# Side-chain changes in a minibinder against a MarR-type protein

The target is an HTH marR-type domain-containing protein from Nocardiopsaceae; the chain used here may be a single domain of it. Its site spans helices, a strand and adjoining loops, with a patch of small and nonpolar residues bordered by arginines.

Target sequence: MTSGLDALFLRRVATRLDRGAAAAVRGRGLTVDQWRMLDLLAGSGPLPMAALCEELSLAGATATRVADRLVAGALAYRSIDDTDRRRVVLGASERGLEVREQLSGEVEQAQTQQIDTLDETDHGRLVRMLGPVAGRADTA

Starting binder, 66 residues: SLAAYEREHRRFMDTLYDLFQDFVAAGGTLDPDPDEEYAGMPAYQRWKAAFEEYPVFEREYLAARA

Backbone model:
């Protein structure tokens, strides 16, 4: 274990995971950010842009461009929040859910391969320890 | 009716998806400026024409849902 966790250390780990994810989704014409937004929508249901920015740690303009690209590929579409008619939300389309389902295992596998020096027990322990820090208490 | 709008929206999304898949199969990506990269690609032009109509349709769809 290093003497400390800092942003550079975590960025290096995240960069390796992103390389795996990018390789897995490239054949579908997706970037990593597009995949992560699609994956989030599939798991959470429709979300307003503010929630997408927060959950994905994206600037508003970047999140809008990513959302626009998902809509351009018909993997997502905009709708109205059932509980607030003034709020527009982004949701995964039927085709978007199919793509996410087809790719989710490949993406997970590609990411896990980047850190396969951790055994399954240590991997699970690390996820549990870092969950609260990563904002598990700050849900979407 | 709302159900008719939802069926029409789904039909349009399916068409857009198919055209986008043709674009990807032809080697296209939306990164970084597809207009300059793919101006002469027929698959891109077909997808782009459909996508340029989508904002009008989307606005009508959102209005019907509100």

Initially, binder helix 1 lies against target G73, A74, L75 and Y77 and forms salt bridges with E94 and R95. A binder loop meets target R69, and helix 3 runs from target V71 and A72 along R78, S79 and I80 to D82 and R85. Every structure here, and every gain, loss or lack of effect, is computed rather than measured. Each step changes the parent, the best binder so far, and is compared with it.

1. Y54F, in helix 3, is predicted to impair binding. Both rings rest against target V71, so the contacts do not explain the loss. The missing hydroxyl may suit this partly polar environment. Y54 stays.

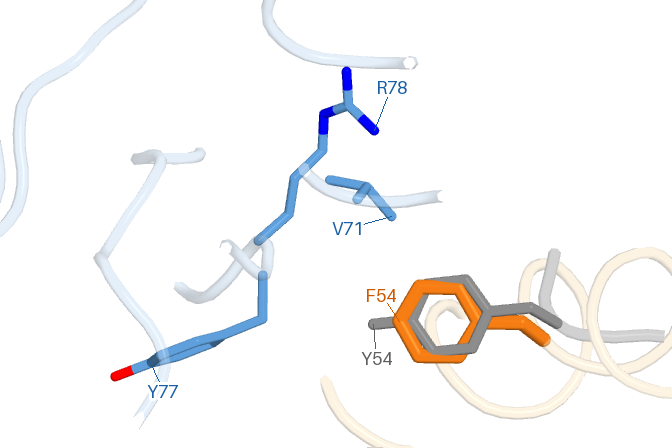
Y54F, with the old side chain in gray, the new one in orange and target V71, Y77 and R78 in blue. Throughout, dashed lines are the polar contacts of just the one model drawn; the description keeps to bonds found in a majority of the models.

2. With D31R in the loop, the modelled interaction gets weaker. The aspartate grazes target T31, whereas the arginine brushes target R69. Bringing two positive charges together is a plausible cost, and the parent keeps D31.

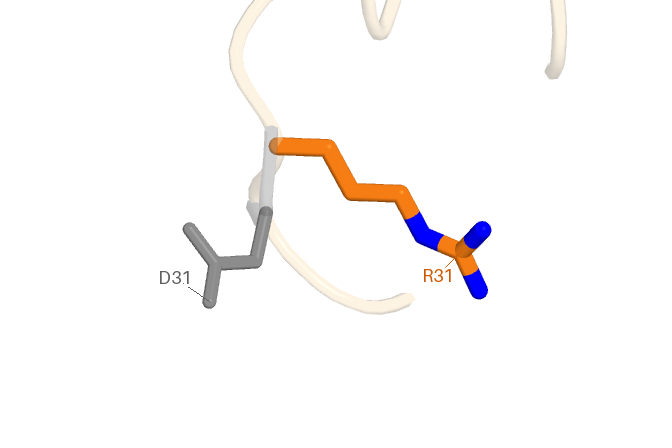
D31R, with the old binder laid onto the new pose and no target residue close enough to draw.

3. L30E, F51Y, Y61Q and R65Y together are predicted to destabilize the complex greatly. In the parent, L30 holds target R69 through packing and a backbone hydrogen bond, F51 covers target V71 and A72, and Y61 meets target S79. Binder R65 engages target S79 and I80 and pairs with D82. The variant cannot be placed reliably, so its contacts are unknown and no single change can be blamed. All are dropped.

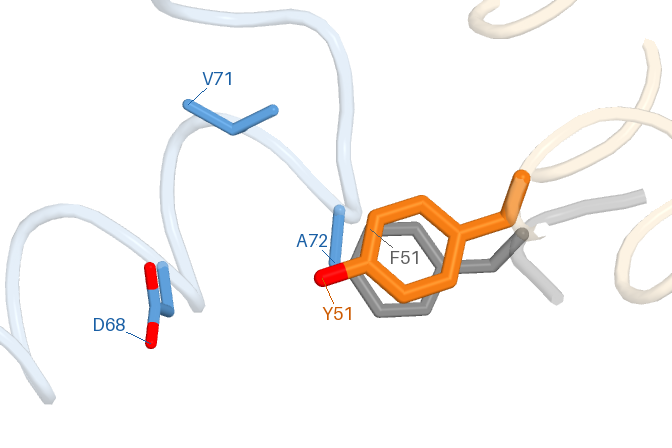
F51Y, with target D68, V71 and A72.

4. The L16H variant is predicted to bind much worse. This helix 1 leucine sits against target A74, which the histidine hardly reaches. On the other side of the site, binder E58, R65 and A66 lose their polar links to target R78, S79 and R85, respectively. A polar ring probably fits the nonpolar patch poorly and disturbs how the binder sits. L16 is retained.

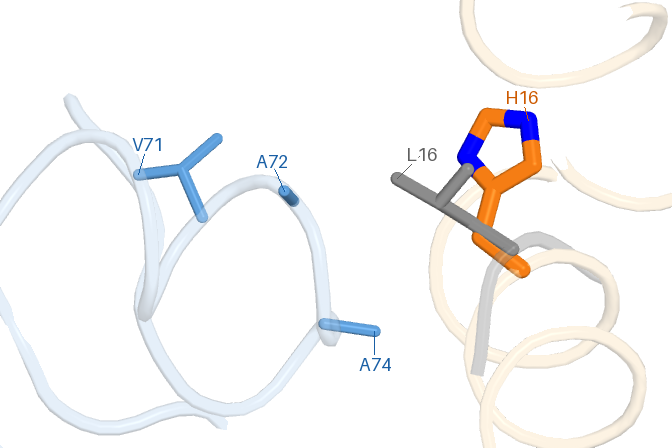
L16H, with target V71, A72 and A74.

5. E53R leaves predicted binding essentially unchanged. Neither side chain at this helix 3 position keeps in touch with the target, which may be why a charge reversal is tolerated. The parent stays as it is.

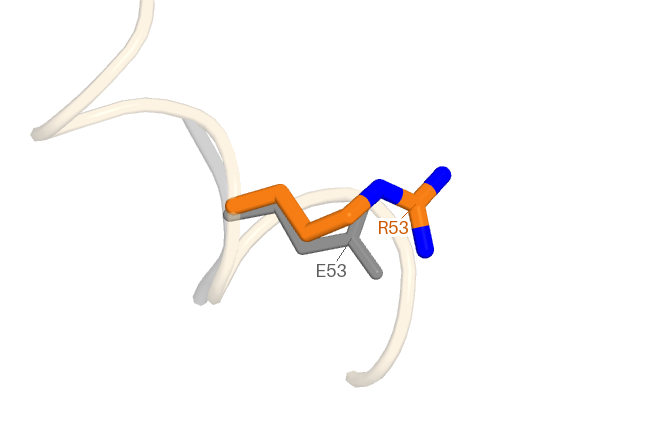
E53R, with no target residue near enough to show.

6. Q21V and F51Y are predicted to improve binding. Position 21, in helix 1, has no lasting target contact before or after, and Y51 covers target V71 and A72 as the phenylalanine does. The contacts do not reveal the source of the gain, although F51Y, also part of step 3, is evidently acceptable in this combination. Both changes enter the parent.

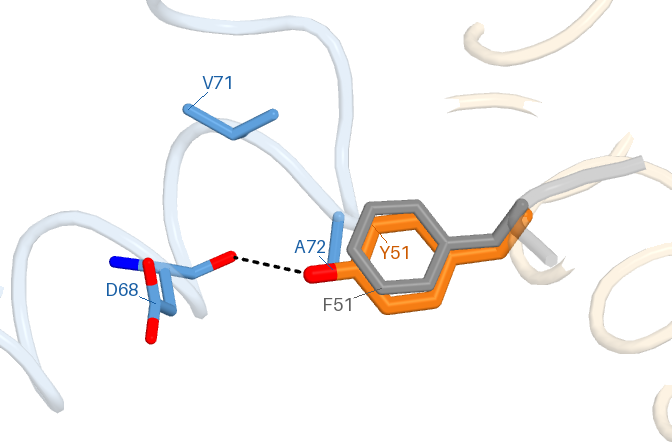
F51Y, shown beside target D68, V71 and A72.

7. The modelled interaction gets far weaker with D31T, Y51M, L62Y and R65M. The parent's D31 only skims target T31, but Y51 covers target V71 and A72, L62 lies along target R78 to I80, and R65 forms a salt bridge with target D82. Methionine cannot supply that charge, which may contribute, but the variant has no dependable pose to inspect. The set is discarded.

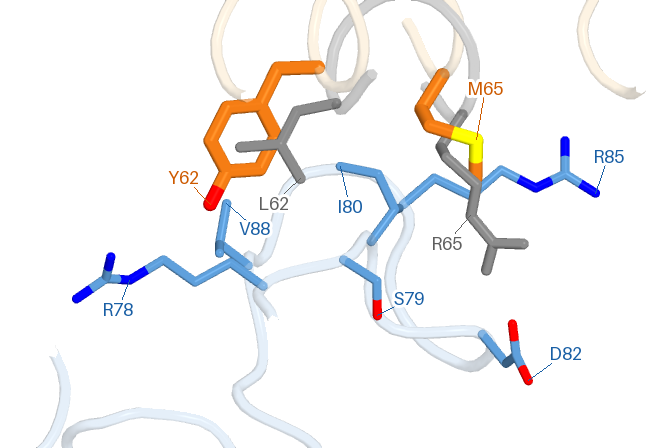
L62Y and R65M, with target R78, S79, I80, D82, R85 and V88.

8. Combining D14Q, Y51V, E58D and Y61E is predicted to impair binding severely. Q14 loses the salt bridge to target R95, V51 scarcely reaches target A72, D58 leaves target R78 for I80, and E61 gives up the contact with target S79. The binder shifts: its E60 now pairs with target R85, while Y54 leaves target V71 and L62 leaves target R78 and S79. The new salt bridge apparently cannot offset these losses, and the parent stands.

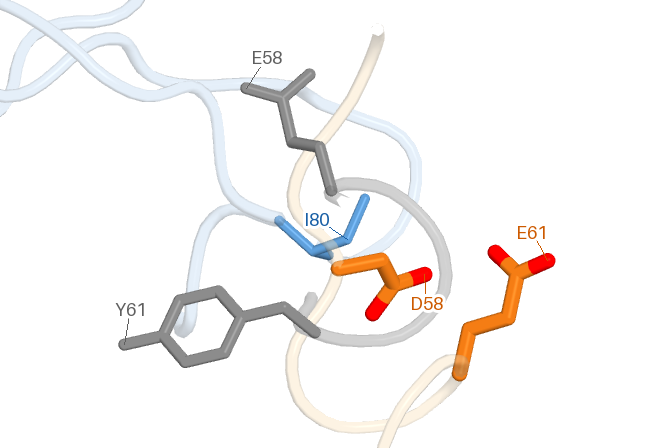
E58D and Y61E, with target I80 and the old binder laid onto the new pose.

9. A64Y, near the end of helix 3, is predicted to destabilize the complex. Neither residue engages the target steadily, but the backbone of neighbouring R65 loses its hydrogen bond to target R85. The bulky ring may act indirectly by repositioning the helix end. A64 stays.

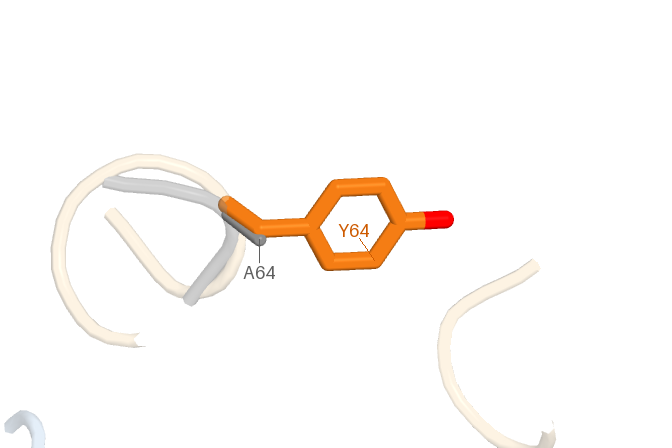
A64Y, with no target residue within drawing distance.

10. With T29S, the design is predicted to bind better. This loop position has no persistent target contact in either form, so direct contacts offer no explanation. Removing the branching methyl group might let the loop settle more easily. S29 is carried forward.

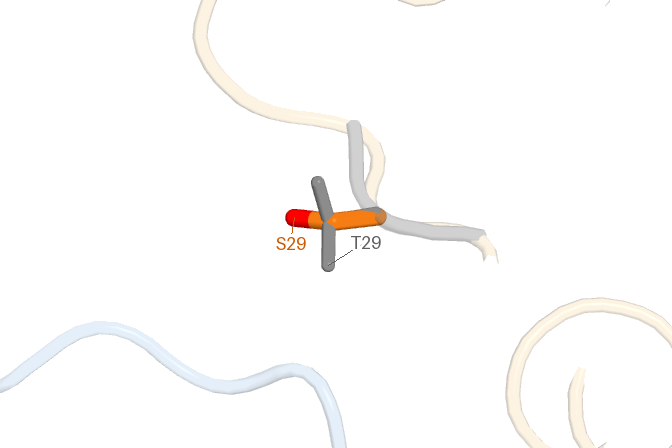
T29S, with no target residue close enough to draw.

11. Y17Q, F20Y, Y51V and Y61F make the modelled interaction much weaker. All alter aromatic contacts in the parent: Y17 with target L75, R95 and V99, F20 with target G73, Y51 with target V71 and A72, and Y61 with target Y77 and S79. Losing the rings at 17 and 51 could be costly, but the variant's placement is too uncertain to tell. None is kept.

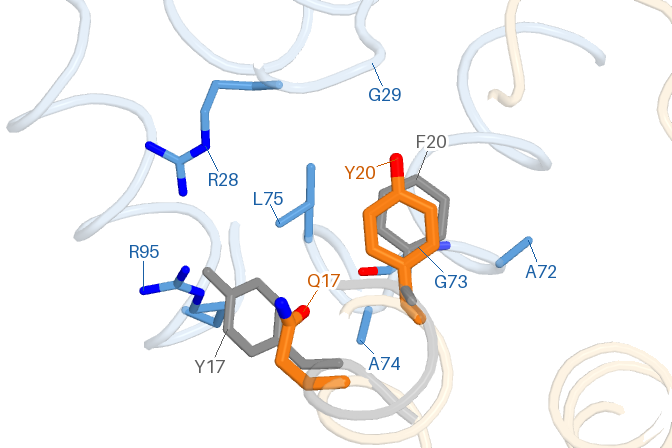
Y17Q and F20Y, with target R28, G29, A72, G73, A74, L75 and R95.

12. F23Y with R59P is predicted to destabilize the complex strongly. Neither position holds the target directly, before or after. Elsewhere, binder D31 loses the salt bridge it makes with target R69 in this parent, and Y61 leaves target S79, while the loop gains contacts with target G29 and L16 with target A72. Proline may distort helix 3, though its effect is not separated from that of F23Y. Both are dropped.

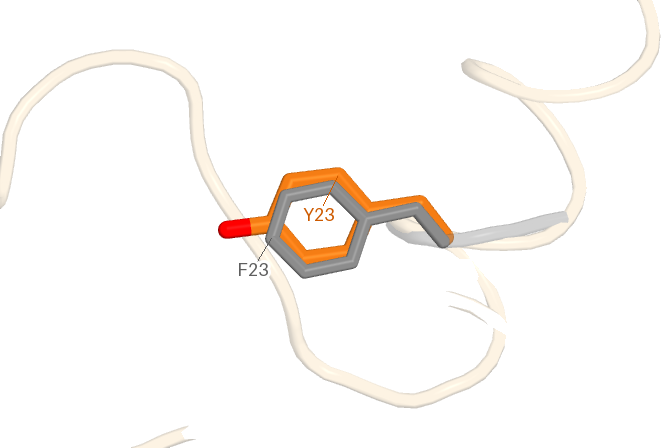
F23Y, with no target residue near enough to include.

13. F20Y alone is predicted to impair binding. The helix 1 ring stays against target G73, and its new hydroxyl forms a hydrogen bond to the backbone of target G29. An added bond need not be a net gain: it may fail to repay the cost of taking the hydroxyl out of water. F20 remains.

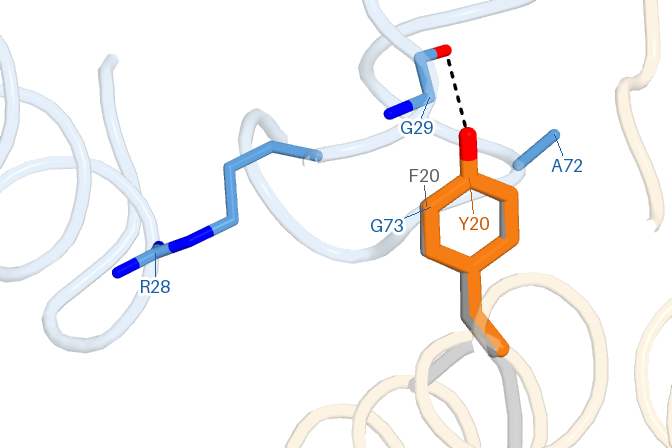
F20Y, with target R28, G29, A72 and G73.

14. A variant carrying F20H, V24I, Y51Q and Y54E is predicted to bind far worse. H20 still meets target G73 and E54 target V71, but Q51 keeps only target A72, losing V71. Position 24 trades packing against target G29 for a glancing contact with G27, and binder M13 leaves target Y77. More polar side chains probably cover this nonpolar patch less well. The parent is unchanged.

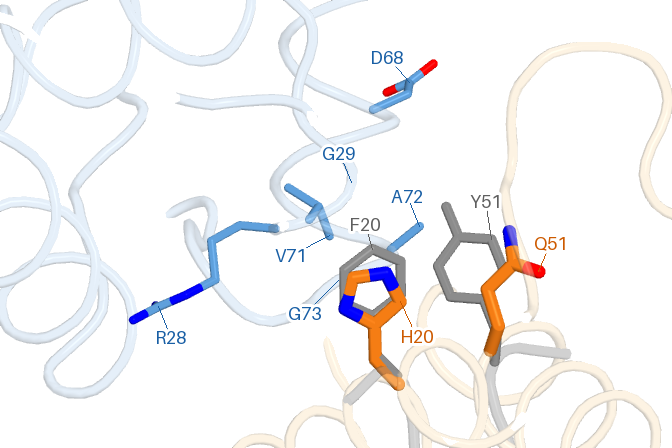
F20H and Y51Q, with target R28, G29, D68, V71, A72 and G73.

15. E8R, F12Y, M13R and E53R are together predicted to stabilize the complex. Only position 13 contacts the target consistently: methionine meets target A74 and Y77, and arginine keeps just Y77. In helix 3, Y61 gains a hydrogen bond to target S79, R65 moves its hydrogen bond from S79 to the backbone of target I80, and E58 loses packing against target R78 but retains the salt bridge. Arginine can pair favorably with an aromatic ring, but no variant isolates M13R. All four changes pass into the parent.

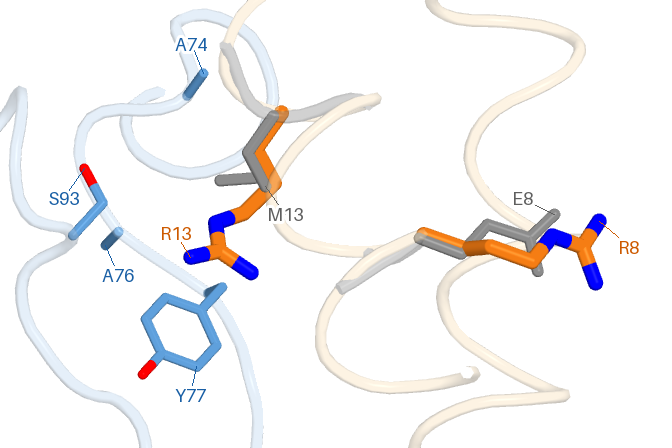
M13R and E8R, with target A74, A76, Y77 and S93.

16. D14H plus L62P is predicted to impair binding greatly. H14 replaces the salt bridge to target R95 with packing there and a hydrogen bond to target E94. P62 loses the leucine's hold on target S79 and I80. Binder Y54 also leaves target V71, and Y61 loses its contact with target Y77 and its hydrogen bond to S79. The lost charge pair and a proline in helix 3 may both matter. Neither change is kept.

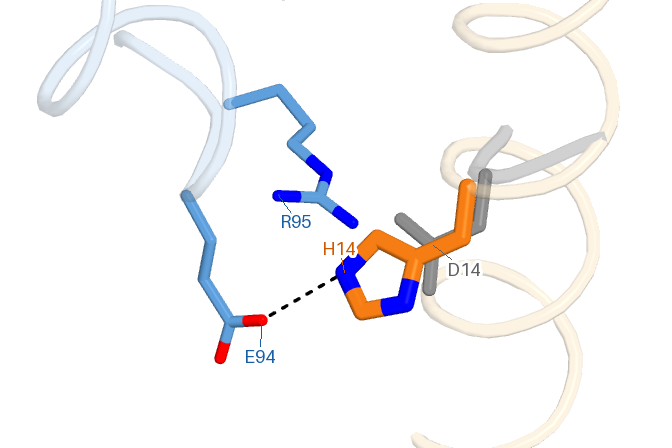
D14H, with target E94 and R95.

The best design is the parent from step 15, carrying E8R, F12Y, M13R, Q21V, T29S, F51Y and E53R. It is predicted to bind far better than the starting binder, and its interface is modelled with confidence.

Final binder: SLAAYERRHRRYRDTLYDLFVDFVAAGGSLDPDPDEEYAGMPAYQRWKAAYERYPVFEREYLAARA

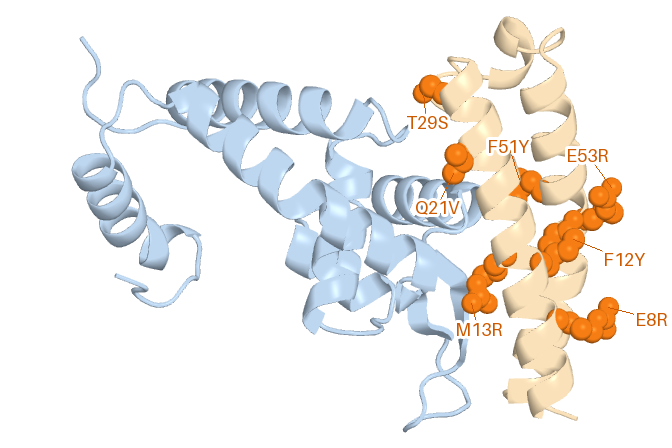
The final complex, with the target in pale blue, the binder in pale orange and side chains that differ from the start as orange spheres.

The predictions favor a binder that covers target V71 to L75 with nonpolar and aromatic side chains: L16, Y17, F20, W47, Y51 and Y54. Single changes support leucine over histidine at 16, phenylalanine over tyrosine at 20, and tyrosine over phenylalanine at 54. Around this patch, the favored model pairs binder D14, D31 and E58 with target R95, R69 and R78, respectively, and binder R65 with target D82. Binder H9, R13, Y61 and L62 line the target strand from Y77 to I80, and L30 holds the loop against target R69. Apart from D31, support for these surrounding positions comes only from contacts or grouped changes.

The predictions disfavor arginine at 31 and tyrosine at 64, as well as combinations that remove interface rings, break salt bridges or put proline in helix 3. Positions without steady target contacts also deserve attention, since serine is favored over threonine at 29.